# Side-chain changes in a minibinder against ribosomal protein uL18

Target, bacterial large ribosomal subunit protein uL18: MALTKEERRLRIKRRIRKIVSGTAERPRLSVFRSNAQISVQLIDDEAGKTLLSVSSLSKEIAEKKGTKTEQAALVGAAVAEKAKAAGIEVVVFDRNGYLYHGRVKALADAARNGGLNF

Starting binder, 75 residues: SEAAMARAYFEIMAELRSGKLPRIEFLISVLDAMDIVEELDRRLKEGKAKDPALARMILDDFDNFLDTVEAVLDQ

Backbone model:
């Protein structure tokens, strides 16, 4: 029997999610960006919970001032440090639809330099 | 807005068609496009689409792209 278009989309979506979902051992590093701030979460999609998060609103990062790109790099470095302390080395990077440049690239570069593999 | 979703859809598809995305980023971006397609499909079925012709064109474009997505999944 032929699948409907809607059923085909759903089957493909499920196949994709098995590949890109975060786990406790390999969480999803999800980036959120507003006009003024940037943050990340490490997400265990299987358990449905956030393992840790870092925001440019945190006192440690906000106090250092700097450009939005410099703050994004601090967020990336901080998430790598926290992930390492939690025993997490490998992540699935989810740029969440944002283009891979500017603040998102700065965050990712800093996270890699801090020891996260992705 | 429906117009913002349509713009986002075509931006995502241009990136997917560029051939420049690594496999994981490609697949994540397909999920983003699927979210738009699902919402437009829902609006069409409920009779709430503001531009039904554009929404149907987007659904057809995405469904025709699924062969490419499956080829990536089969790698």
């Amino acid at each position: 029997m032929a699948l409907t278009k809607e059923e085909r989309r759903l089957r493909i979506k499920r196949r994709i999610r098995k590949i890109v979902s975060g786990t406790a051992e390999r969480p999803r590093l999800s980036v959120f960006r507003s006009n003024a701030q940037i943050s990340v979460q490490l997400i265990d999609d299987e358990a449905g919970k956030t393992l840790l998060s870092v925001s440019s609103l945190s006192k440690e990062i906000a106090e250092k001032k700097g450009t939005k790109t410099e703050q994004a790099a601090l967020v990336g470095a901080a998430v790598a440090e926290k992930a390492k302390a939690a025993g997490i080395e490998v992540v699935v990077f989810d740029r969440n639809g944002y283009l891979y440049h500017g603040r998102v690239k700065a965050l990712a570069d800093a996270a890699r330099n801090g020891g996260l593999n992705f | 807005s429906e117009a913002a979703m349509a713009r986002a859809y075509f931006e995502i598809m241009a990136e997917l068609r560029s051939g420049k995305l690594p496999r994981i980023e490609f697949l994540i971006s397909v999920l983003d496009a699927m979210d738009i397609v699902e919402e437009l499909d829902r609006r069409l079925k409920e009779g709430k689409a503001k531009d039904p012709a554009l929404a149907r064109m987007i659904l057809d474009d995405f469904d025709n792209f699924l062969d490419t997505v499956e080829a990536v999944l089969d790698q």

The site combined a target helix, bearing basic K5, R8, R9, K13 and R15 and hydrophobic I12, I16, I19 and V20, with a strand and loop spanning target V92 to Y100. Binder helices 2 and 3 lay against the target helix, while helices 1 and 2 met the loop.

All structures and binding effects described here were computed, not measured. Each variant was made from the best design so far and compared with it. Residues belong to the binder unless assigned to the target.

## 1. I28T+D32S+D41N

In helix 2, I28 rested on target V20 and D94, and D32 grazed target N96 and G97. D41 paired with target R9 but lay near the like charge of target E6.

This variant was predicted to bind more tightly and became the best design so far. T28 kept the same partners, S32 hydrogen-bonded to the target G97 backbone, and N41 traded the salt bridge for a hydrogen bond to target E6. Less repulsion and new hydrogen bonds plausibly helped, although no change was isolated.

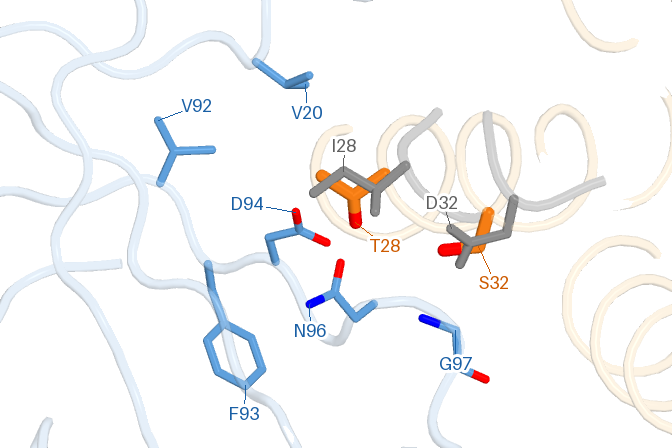
I28T and D32S near target V20, D94, N96 and G97, with old side chains gray, new ones orange and target residues blue. In every panel, a dashed line is a polar contact in that particular model; the description keeps to bonds found in a majority of the models.

## 2. E15I+R23E+E70L

E15 in helix 1 formed a salt bridge with target R95, and R23 in helix 2 brushed target I19. E70 in helix 3 paired with target R8 and lay against target I12.

With these changes, predicted affinity fell. I15 only skimmed target R95 and L99, E23 had no steady partner, and L70 retained just target I12. Losing both salt bridges probably outweighed the backbone hydrogen bonds gained elsewhere.

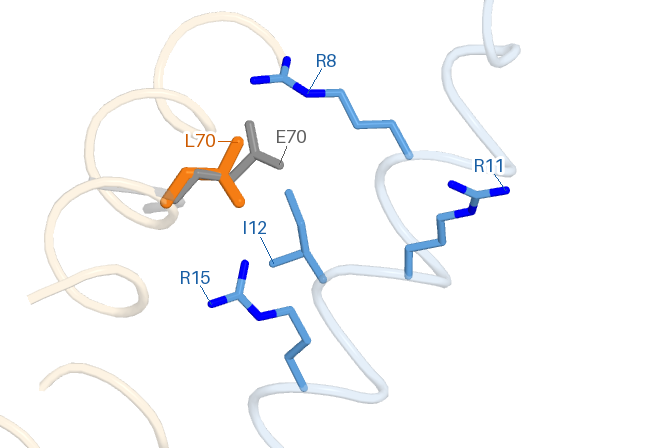
E70L beside target R8, R11, I12 and R15.

## 3. R23V

R23, in marginal contact with target I19, was changed alone. The change was computed to be probably neutral and was not kept. V23 made no lasting target contact, suggesting that the arginine had contributed little.

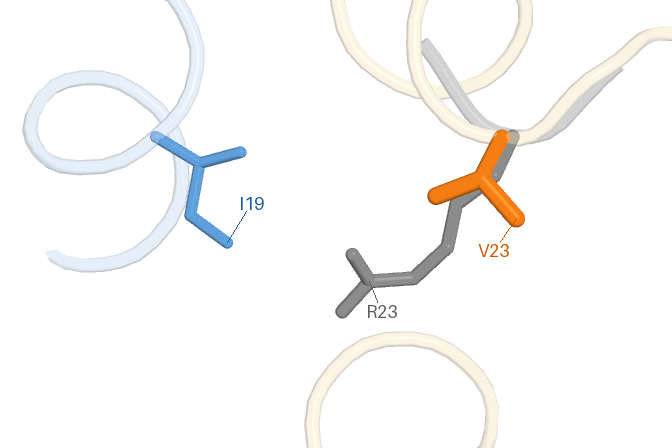
R23V beside target I19.

## 4. L59Y

L59 in helix 3 lightly touched target R9. Under L59Y, modelled binding was essentially unaffected, and leucine stayed. The tyrosine lay against target R9 and hydrogen-bonded to it, but M34, V37 and N41 each lost a contact, possibly cancelling the gain.

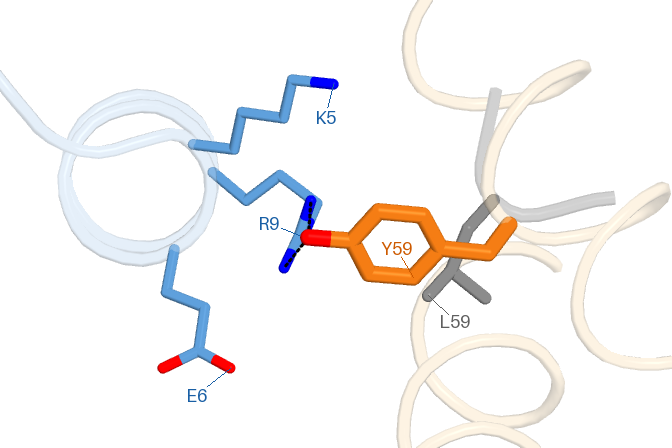
L59Y with target K5, E6 and R9.

## 5. E11M+L27I+L73Q

E11 in helix 1 grazed target L99, L27 in helix 2 covered target I16, I19 and V20, and L73 in helix 3 rested on target R15 and I16.

The variant behaved as a weaker binder in the predictions. M11 settled against target L99 and I27 kept the leucine's partners, but Q73 only brushed target R15. Lost hydrophobic contact at position 73 may have contributed, as may the altered branching at 27.

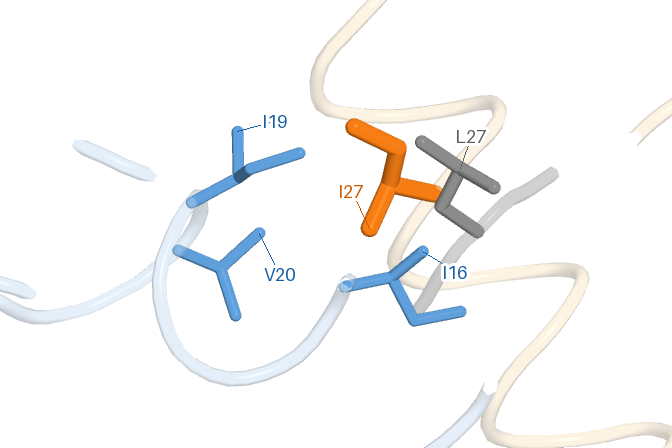
L27I against target I16, I19 and V20.

## 6. L21F

L21, in a binder loop, just reached target R95. The L21F variant was predicted to bind about as tightly as the best design so far and was set aside. The ring lay against target R95, but M34 lost contact with target I12, and the added packing apparently brought no net benefit.

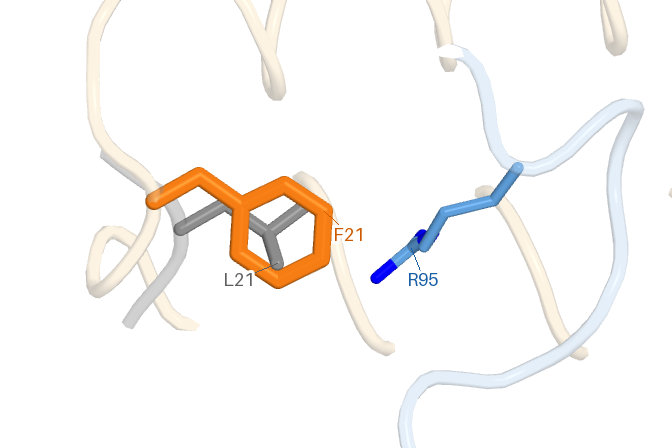
L21F beside target R95.

## 7. L27V

L27, which spanned target I16, I19 and V20, was shortened to valine. For a binder carrying L27V, affinity was expected to fall. V27 reached only target I16, and I24 lost its contact with target V20. Valine was probably too short to cover this hydrophobic patch.

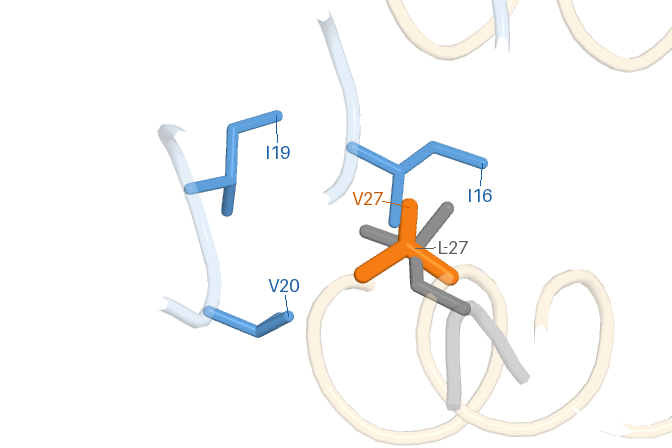
L27V with target I16, I19 and V20.

## 8. E38S

E38 in helix 2 formed a salt bridge with target K13. The calculations marked E38S as probably neutral, and it was not adopted. Serine had no steady partner, while M34 gained contact with target I16. The bridge may have been worth little, as is common where water competes for the charges.

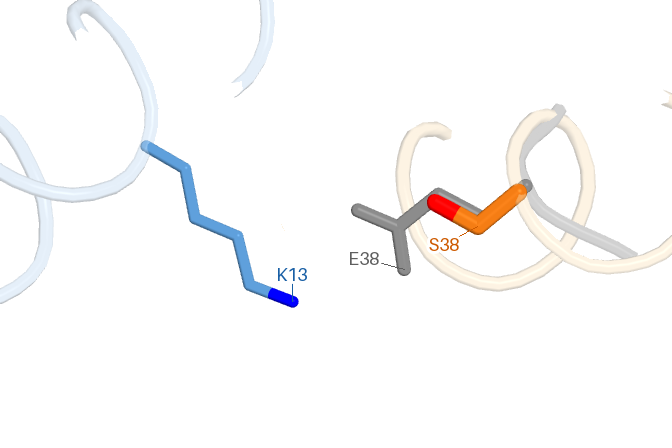
E38S beside target K13.

## 9. I12T+L21Q+L27F

Binder I12 in helix 1 rested on target G97, L21 skimmed target R95, and L27 covered target I16, I19 and V20.

Under these changes, predicted binding was worse. T12 and Q21 made no steady target contacts, and F27 kept target I16 and I19 but not V20, which binder I24 also released. Reduced hydrophobic contact was a likely cause, though it could not be assigned to one change.

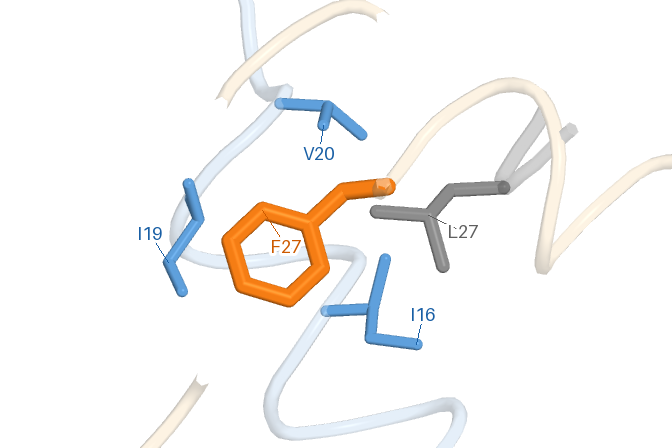
L27F with target I16, I19 and V20.

## 10. I12L+L27I+L66E

Binder I12 contacted target G97, L27 lay across target I16, I19 and V20, and L66 in helix 3 leaned on target R8 and I12.

This variant was modelled as a compromised binder. L12 left target G97 and merely grazed target R95, while I27 lost target V20. E66 kept its packing and added a salt bridge to target R8, which apparently could not offset a poorer fit elsewhere or the cost of a charge beside target I12.

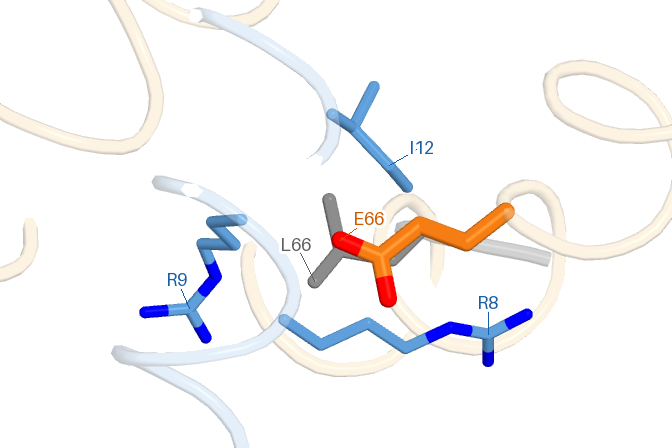
L66E with target R8, R9 and I12.

## 11. L31K

L31 in helix 2 sat against target I16 and R17. The L31K variant was predicted to bind more tightly and became the best design so far. The lysine lay against target V20 and formed a salt bridge with target D94. Its combination of a long aliphatic stem and a charged tip probably outweighed both the nearby like charge of target R28 and the loss of I24's contact with target V20.

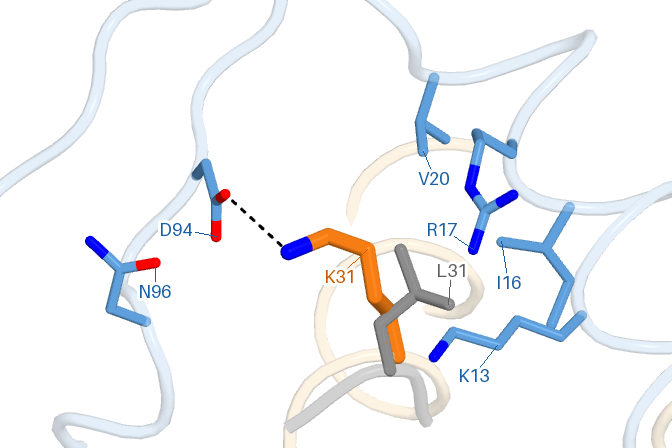
L31K among target I16, R17, V20 and D94.

## 12. V69F

V69 in helix 3 made only glancing contact with target I12 and I16. With V69F, computed affinity fell sharply. The ring pressed against both isoleucines, while K31 lost its packing against target V20, and E38 its packing against target K13. The bulkier residue may have shifted the helices, but the contacts alone did not explain so large a loss.

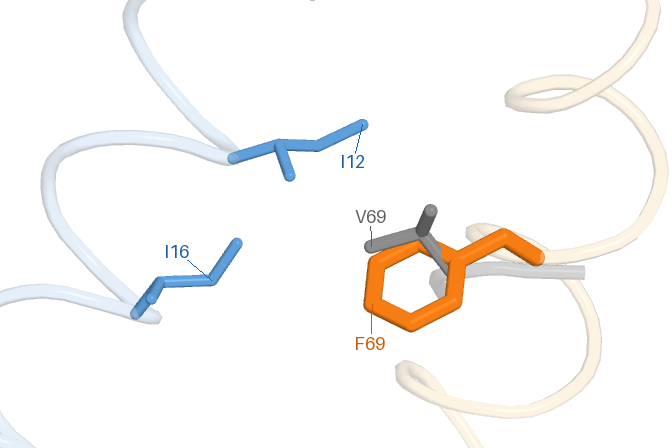
V69F beside target I12 and I16.

## 13. A8Q

A8 in helix 1 had no steady contact with the target. By prediction, A8Q probably gave a better binder, and it was carried forward. The glutamine only brushed target N96 and G97, while E25 gained a salt bridge with target R95. The benefit may therefore have been indirect, through better seating against the target loop.

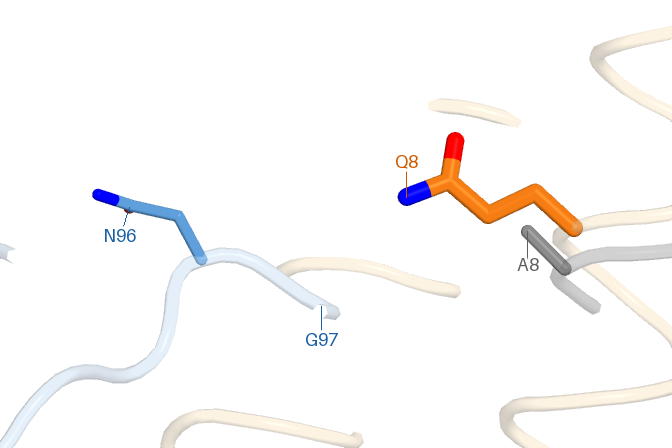
A8Q near target N96 and G97.

## 14. D60E

D60 in helix 3 paired with target K5. Under D60E, predicted binding was about the same, and aspartate was retained. The longer glutamate made no steady contact, suggesting that this salt bridge was dispensable.

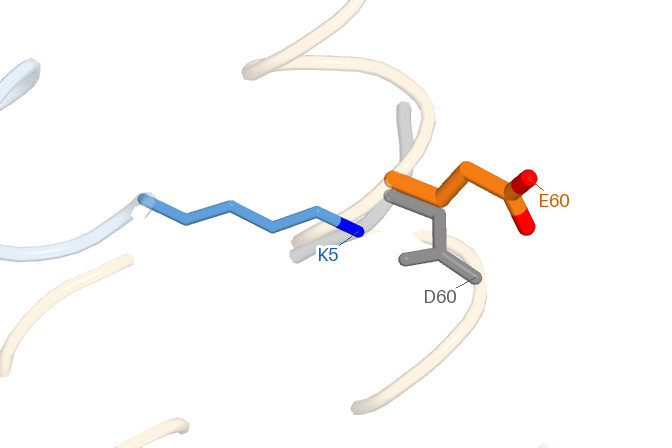
D60E beside target K5.

## 15. S29T+L66W+E70Q

S29 in helix 2 hydrogen-bonded to target R95. L66 and E70 both contacted target R8 and I12, with E70 forming a salt bridge to the arginine.

The variant behaved as a poorer binder in the calculations. T29 preserved the hydrogen bond and W66 extended onto target R9, but Q70 only grazed target I12 and R15, and E25 lost a salt bridge to target R112. The lost charge pairs were a plausible cause, although the bulk of tryptophan could also have mattered.

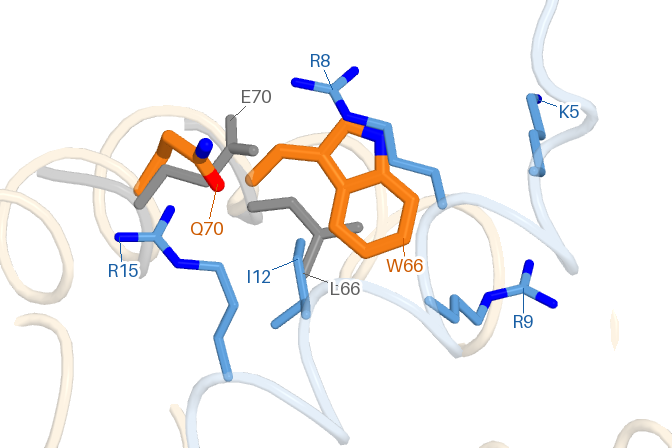
L66W and E70Q with target K5, R8, R9, I12 and R15.

## 16. L27F

L27, by now resting on target I16 and I19, was the only residue changed. This variant was predicted to bind about as tightly as the best design so far, and leucine was kept. Phenylalanine held both contacts, so the patch appeared to tolerate a ring. The loss in variant 9 may thus have come from its other changes or from its different parent design.

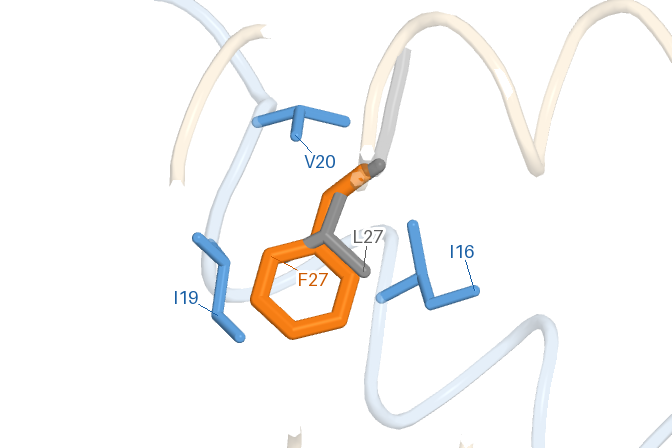
L27F beside target I16, I19 and V20.

## 17. A53K

A53 in helix 3 had no regular partner on the target. With A53K, affinity was expected to hold steady, and the change was not kept. Lysine likewise found no partner, probably because the position lay too far from the interface.

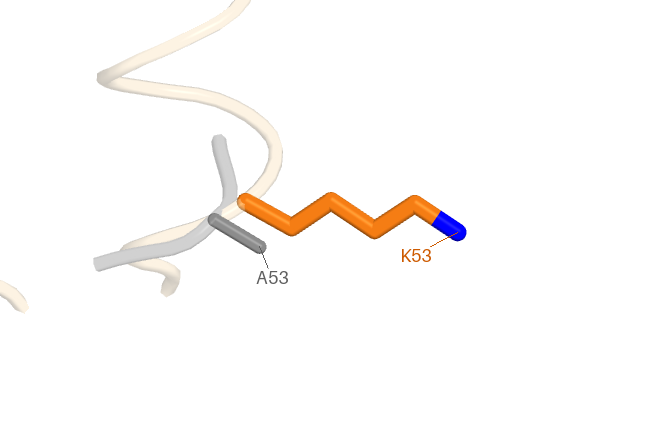
A53K, with no target residue close enough to be drawn.

## The resulting design and what the target favored

The best design overall was variant 13: SEAAMARQYFEIMAELRSGKLPRIEFLTSVKSAMDIVEELNRRLKEGKAKDPALARMILDDFDNFLDTVEAVLDQ

It carried A8Q+I28T+L31K+D32S+D41N and was predicted to bind far better than the starting binder, with a confidently modelled interface.

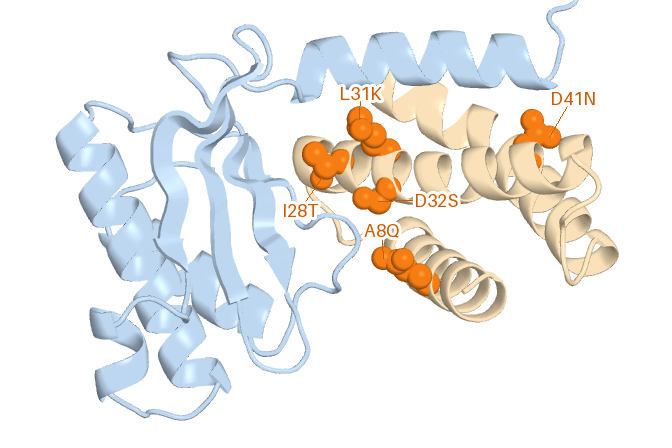
The whole final complex, with the target pale blue, the binder pale orange and side chains that differ from the start as orange spheres.

Along the target helix, the predictions favored hydrophobic side chains of moderate size, supplied by L27, V30, M34, L66 and L73. Position 27 appeared to need the reach of leucine or phenylalanine to cover target I16 and I19. Acidic residues at 63, 67, 70 and 74 paired with the surrounding target arginines, whereas the bridges from 38 and 60 to target lysines were individually dispensable. Neutral N41 was favored near target E6, though only as part of a combined change.

At the target strand and loop, the predictions favored mostly polar partners: glutamine at 8, small hydroxyl residues at 28 and 32 (introduced with N41), and glutamates at 15 and 25 facing target R95, with binder I12 resting on target G97. Lysine was preferred to leucine at 31, although its bridge to target D94 was not among the steady contacts of the final model.

The predictions argued most clearly against phenylalanine at 69 and valine at 27. Replacing binder I12, E15, L66, E70 or L73, or placing isoleucine at 27, also accompanied weaker predicted binding, but only in combinations, so those warnings were less certain.